Designing a nanobody against a YlxR domain-containing protein

The target is a YlxR domain-containing protein from Eubacteriales, possibly a single domain of it. Its site combines a helix near the C-terminus, where charged and hydrophobic side chains mingle, with neighbouring strands and loops.

Target sequence: MKSNPRTPERRCIGCMESFPQKSLLRIALFDSKLQVDTTGKAKGRGVYVCKNHKCIDIAEKKRGLCRSFKQNFRGEDLDNIFQEVRQLIDKEKQD

Starting nanobody: EVQLVESGGGVVQPGGSLRLSCAASGFTIKDFIMYWYRQAAGIERELIATIDLSGNTNYVDSVKGRFTISRDNSENTMYLQMNSLRAEDTGLYYCARFRVFSSGFDYWGQGTLVTVSS

All structures and outcomes here are computed, and none comes from an experiment. Residues are numbered sequentially along each chain, not by an antibody scheme. Every replacement is in the nanobody, whose binding loops are CDR1, CDR2 and CDR3. Each mutant is compared with its parent, the best design so far.

1. Problem: Asn56 in CDR2 has no steady contact, while Val100 in CDR3 touches target Lys51 and Leu88 and makes backbone hydrogen bonds with Lys51 and Glu92. What comes of changing asparagine 56 to glutamate and valine 100 to isoleucine? Solution: Predicted binding is about the same, and the parent stays. Ile100 keeps those bonds and adds packing against target Leu25, Ile89 and Glu92, without evident benefit to the pair.

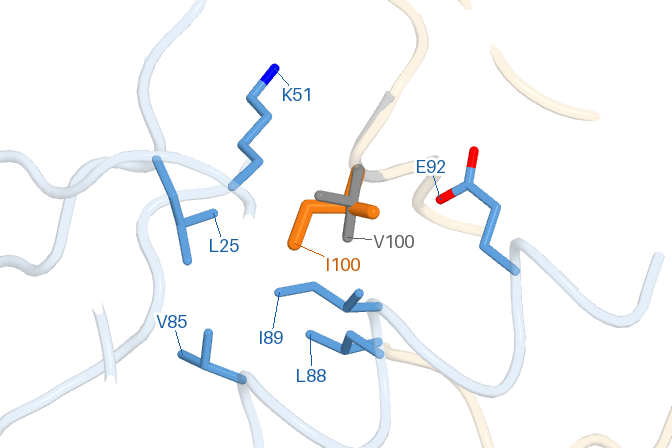
Valine 100 (gray) to isoleucine (orange), with target residues including Leu25, Lys51 and Leu88 in blue. Each close-up shows one of several predicted models, with close polar atoms joined by dashes; the text counts only contacts that most of the models share.

2. Problem: In CDR2, Leu53 lies against target Glu84, Gln87 and Leu88, and Asn58 hydrogen-bonds to target Gln35. What about leucine 53 to arginine with asparagine 58 to serine? Solution: This is a far poorer predicted binder, with no reliable placement on the target. Arginine may suit leucine's partly hydrophobic patch badly, but the two effects cannot be separated.

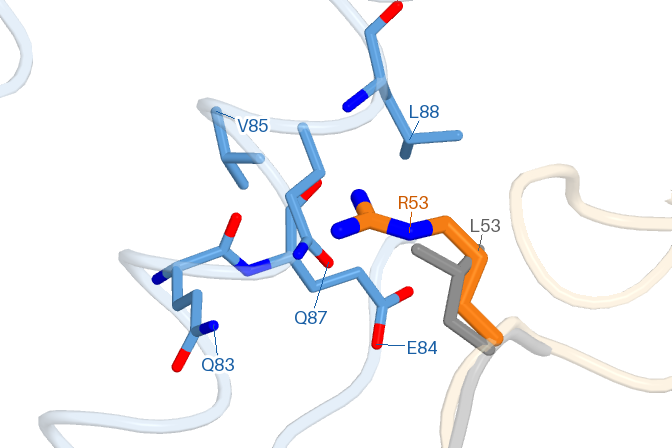
Leucine 53 to arginine, overlaid on the parent's pose near target Glu84, Gln87 and Leu88.

3. Problem: In CDR3, Phe98 touches target Leu25 and Thr38, and Phe101 meets target Lys51, Ile89, Glu92 and Lys93. How do phenylalanine 98 to serine and phenylalanine 101 to tyrosine fare? Solution: They give a much poorer predicted binder of uncertain orientation. Either the lost ring or the added hydroxyl could disturb packing.

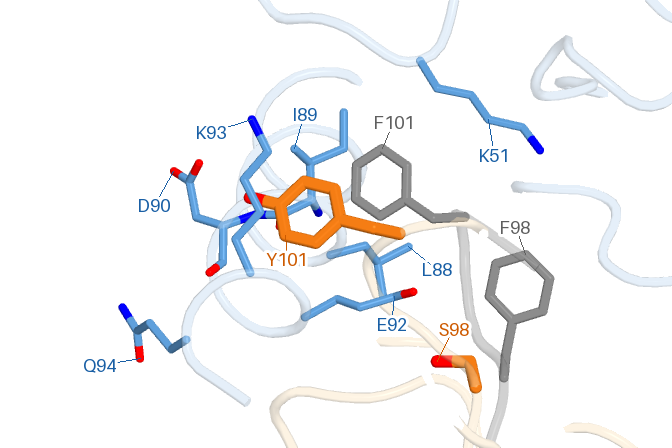
Phenylalanine 98 to serine and phenylalanine 101 to tyrosine, on the parent's pose near target Lys51, Ile89 and Glu92.

4. Problem: Beside target Leu25 and Thr38, what does phenylalanine 98 to isoleucine do alone? Solution: The mutant is a far poorer predicted binder and cannot be placed confidently. Isoleucine is also hydrophobic, so the ring's size or flat shape probably matters.

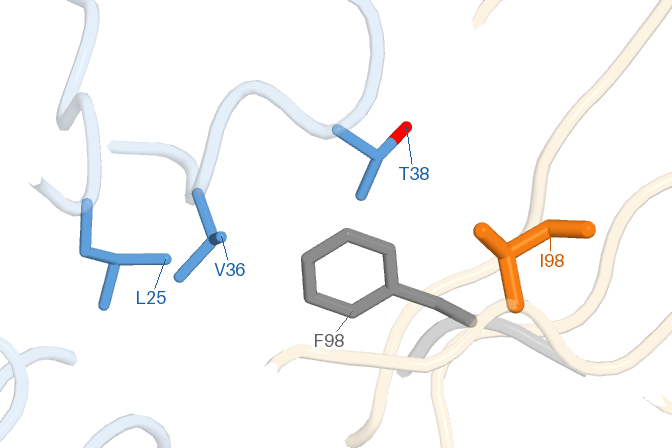
Phenylalanine 98 to isoleucine, on the parent's pose near target Leu25, Val36 and Thr38.

5. Problem: Asn58 hydrogen-bonds to Gln35 on a target strand. What follows from asparagine 58 to tyrosine? Solution: A better predicted binder results and becomes the parent. Tyr58 rests against Gln35, its broad ring perhaps worth more than the old bond. Elsewhere, nanobody Phe32 reaches target Leu88, Phe98 shifts from target Thr38 to Thr39, and Arg99 gains a salt bridge to target Asp95.

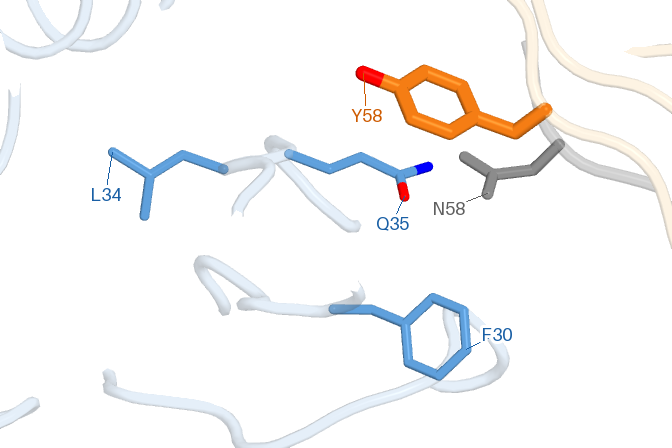
Asparagine 58 to tyrosine, near target Phe30, Leu34 and Gln35.

6. Problem: Tyr58 touches target Gln35, and Arg99 in CDR3 pairs with target Asp95. What about tyrosine 58 to threonine with arginine 99 to histidine? Solution: Predicted binding is far poorer, and no dependable complex emerges. Losing the ring, the positive charge or both may be responsible.

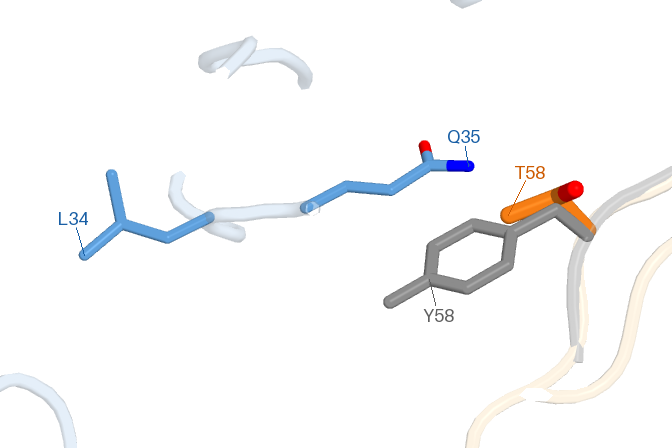
Tyrosine 58 to threonine, on the parent's pose near target Leu34 and Gln35.

7. Problem: Asp52 in CDR2 sits against the similarly charged target Glu84, and Leu53 lies along the same target helix. How do aspartate 52 to histidine and leucine 53 to tyrosine fare? Solution: They make a much poorer predicted binder with no settled position. Crowding by tyrosine may outweigh any relief of charge repulsion.

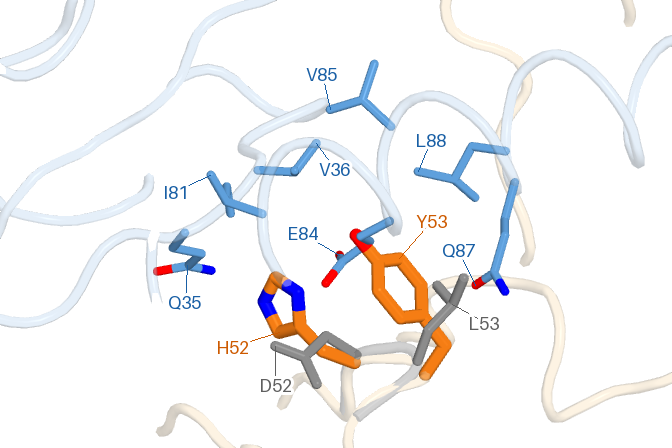
Aspartate 52 to histidine and leucine 53 to tyrosine, on the parent's pose near target Glu84, Gln87 and Leu88.

8. Problem: Val100 now touches target Thr38, and Phe101 nestles among target Leu25, Lys51, Val85, Leu88, Ile89 and Glu92. What comes of valine 100 to histidine with phenylalanine 101 to leucine? Solution: The result is a far poorer predicted binder, its placement unclear. A larger, polar histidine may not fit where the loop's backbone bonds to the target.

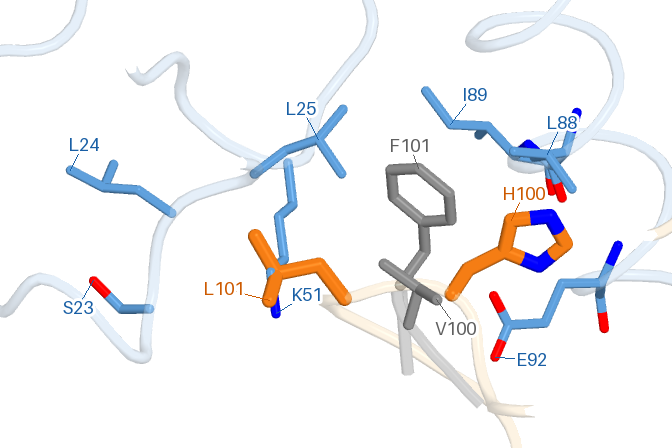
Valine 100 to histidine and phenylalanine 101 to leucine, on the parent's pose near target Leu25, Lys51 and Glu92.

9. Problem: In that same pocket, what does phenylalanine 101 to leucine do alone? Solution: It yields a poorer predicted binder. Leu101 keeps the backbone bond to target Glu92 and touches Ile89 and Lys93, but loses Leu25, Lys51, Val85 and Leu88. Reduced packing may matter in this parent, and the milder decline suggests that His100 added harm in mutant 8.

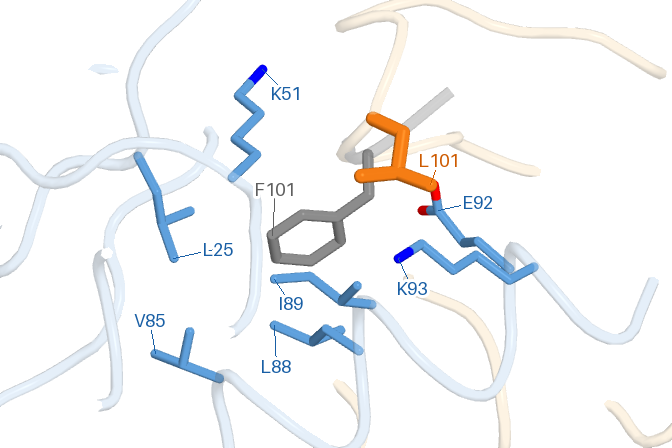
Phenylalanine 101 to leucine, near target Leu25, Ile89 and Glu92.

10. Problem: Ile33 in CDR1 touches target Val36 and Leu88, while Arg99 pairs with target Asp95. What about isoleucine 33 to phenylalanine with arginine 99 to histidine? Solution: Predicted binding is much poorer, and the new contacts are unreliable. The ring may be too bulky, though His99, shared with mutant 6, is also suspect.

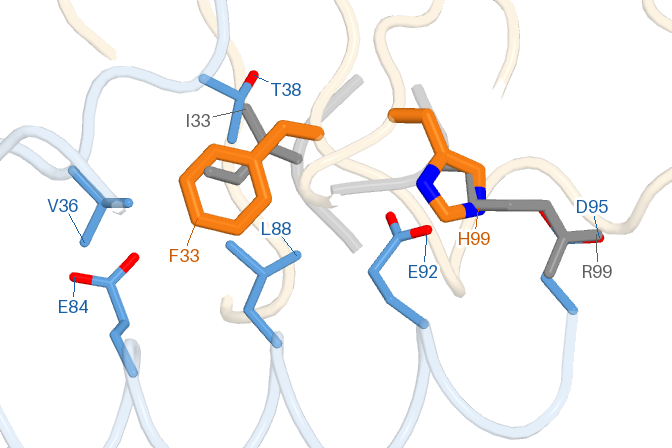
Isoleucine 33 to phenylalanine and arginine 99 to histidine, near target Val36, Leu88 and Asp95.

11. Problem: With Arg99 at target Asp95 and Val100 at target Thr38, how do arginine 99 to valine and valine 100 to histidine fare? Solution: This is a far poorer predicted binder, lacking a clear docking position. A lost salt bridge and an ill-fitting histidine are both plausible causes.

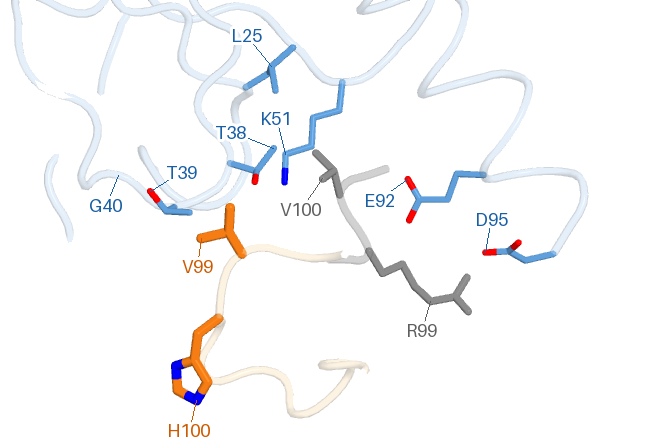
Arginine 99 to valine and valine 100 to histidine, on the parent's pose near target Thr38, Glu92 and Asp95.

12. Problem: Phe101 fills its largely hydrophobic pocket, while Asp106 in CDR3 has no steady contact. What follows from phenylalanine 101 to leucine with aspartate 106 to alanine? Solution: The mutant is a better predicted binder, and both replacements carry forward. Leu101 touches target Lys51, Glu92 and Lys93, nanobody Thr57 and Tyr58 reach target Lys33, and nanobody Tyr35 bonds to the backbone of target Thr38. Comparison with mutant 9 credits Ala106, which may act indirectly through loop shape or charge, since it has no steady contact either.

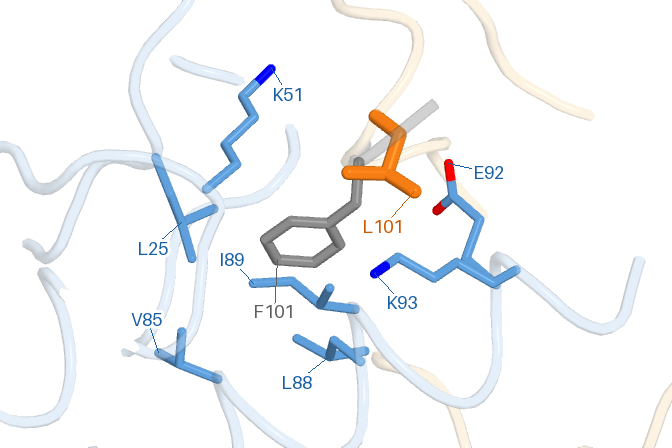
Phenylalanine 101 to leucine, near target Lys51, Glu92 and Lys93.

13. Problem: Asp52 still faces target Glu84, and Ser102 in CDR3 grazes target Glu92. What comes of aspartate 52 to arginine with serine 102 to lysine? Solution: Together they give a better predicted binder, the new parent. Arg52 forms a salt bridge with target Glu84 and hydrogen-bonds to Gln35 and the Val36 backbone. Lys102 only brushes the target, while nanobody Ser103 gains a bond to target Lys51. Turning repulsion into attraction is the likely reason, although neither replacement is tested alone.

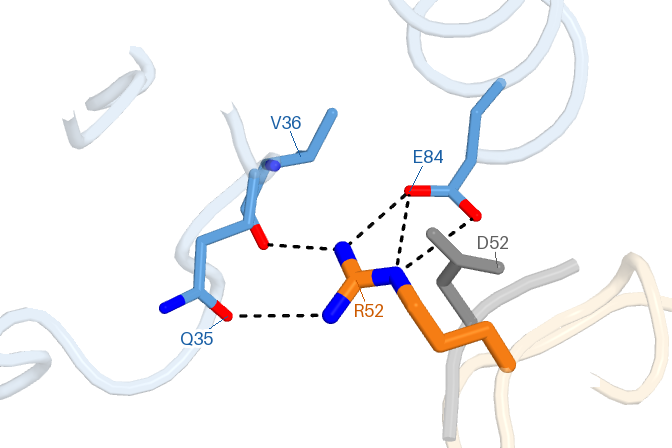
Aspartate 52 to arginine, near target Gln35, Val36 and Glu84.

14. Problem: Phe98 rests on target Thr38 and Thr39, and Ser103 in CDR3 hydrogen-bonds to target Lys51 and the Lys22 backbone. What about phenylalanine 98 to histidine with serine 103 to glutamate? Solution: Predicted binding is far poorer. His98 still meets both threonines, but Glu103 merely skims the surface despite the nearby lysines. Lost hydrogen bonds or a more polar ring could explain the decline.

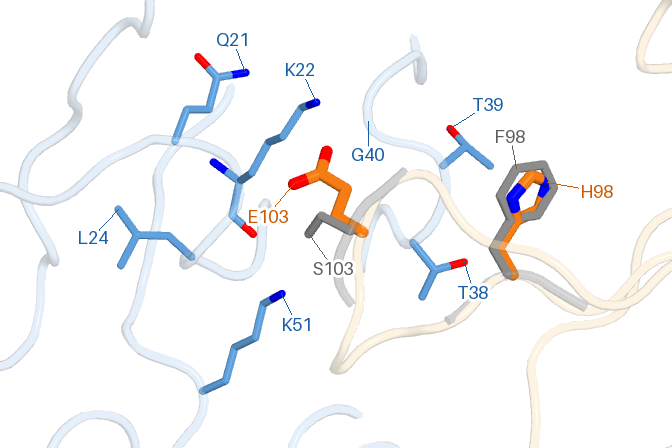
Phenylalanine 98 to histidine and serine 103 to glutamate, near target Lys22, Thr38, Thr39 and Lys51.

15. Problem: Phe32 in CDR1 touches target Lys91 and Glu92, and Leu101 meets target Lys51, Glu92 and Lys93. How do phenylalanine 32 to tyrosine and leucine 101 to phenylalanine fare? Solution: They make a poorer predicted binder. Tyr32 adds hydrogen bonds to target Asp95 and the Lys91 backbone, and Phe101 reaches target Ile89. However, Arg52 loses its bond to target Gln35, and Val100 its packing against target Thr38 and Leu88. These mixed changes do not clearly explain the result.

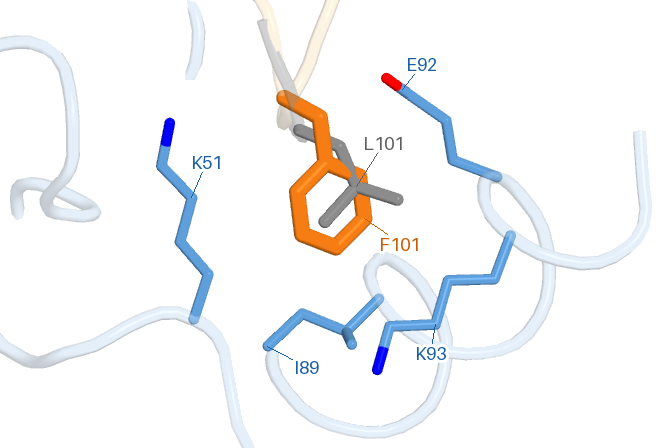
Leucine 101 to phenylalanine, near target Lys51, Ile89, Glu92 and Lys93.

16. Problem: In CDR1, Asp31 forms a salt bridge with target Lys91, and Tyr35 hydrogen-bonds to target Thr38. What follows from aspartate 31 to leucine with tyrosine 35 to phenylalanine? Solution: A much poorer predicted binder results, with no trustworthy arrangement. Both replacements remove polar groups, suggesting that at least one of those interactions matters.

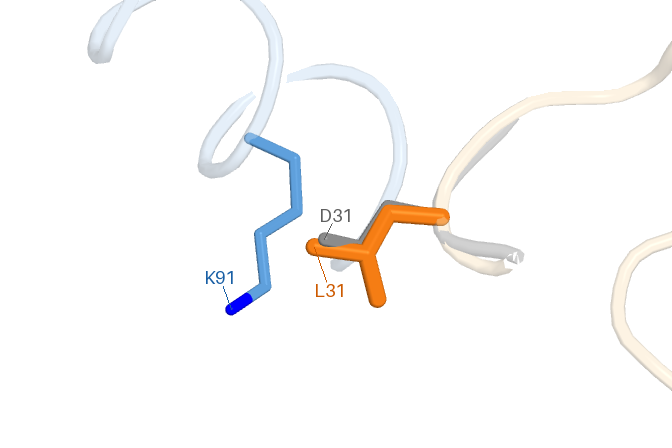
Aspartate 31 to leucine, on the parent's pose near target Lys91.

17. Problem: Arg52 links target Gln35, Val36 and Glu84, while Ser103 bonds to target Lys22 and Lys51. What about arginine 52 to tyrosine with serine 103 to alanine? Solution: Predicted binding is essentially unchanged, so the parent stays. Tyr52 leans on target Gln35 and Ala103 on target Lys22. Nanobody Ile33 regains target Val36, and Leu53 adds a backbone bond with target Glu84, perhaps offsetting the lost polar contacts.

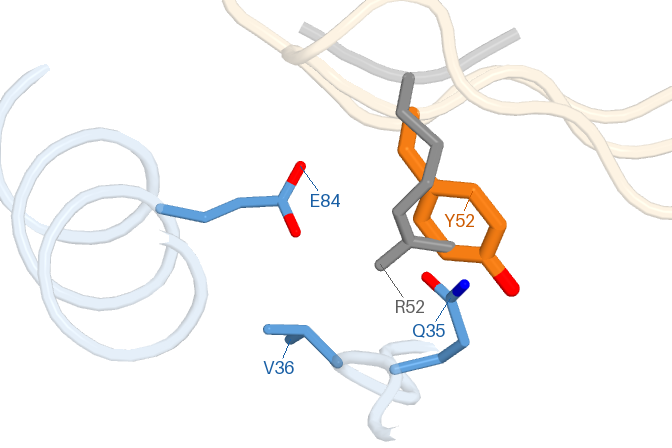
Arginine 52 to tyrosine, near target Gln35, Val36 and Glu84.

The best design is mutant 13, a far better predicted binder than the start. It carries Arg52, Tyr58, Leu101, Lys102 and Ala106.

Final nanobody: EVQLVESGGGVVQPGGSLRLSCAASGFTIKDFIMYWYRQAAGIERELIATIRLSGNTYYVDSVKGRFTISRDNSENTMYLQMNSLRAEDTGLYYCARFRVLKSGFAYWGQGTLVTVSS

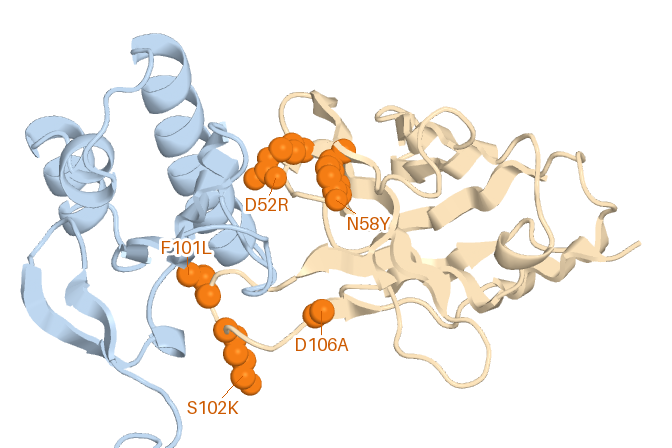
The final complex, with the target pale blue, the nanobody pale orange and side chains that differ from the start as orange spheres.

For this target, the predictions favor a hydrophobic CDR3 with phenylalanine at 98, valine or perhaps isoleucine at 100, and leucine at 101 when accompanied by Ala106. Its backbone bonds to target Lys51 and Glu92, while nanobody Ile33 and Leu53 cover target Leu88.

Around this core, they favor Tyr58, a small residue at 103, and arginine or possibly tyrosine at 52 in place of an acid facing target Glu84. They also favor keeping Asp31 for target Lys91, Tyr35 for target Thr38, and Arg97 and Arg99 near target Glu92 and Asp95. Isoleucine at 98 is clearly disfavored. On the weaker evidence of paired replacements, so are bulkier residues at 53, histidine at 98, 99 or 100, and glutamate at 103.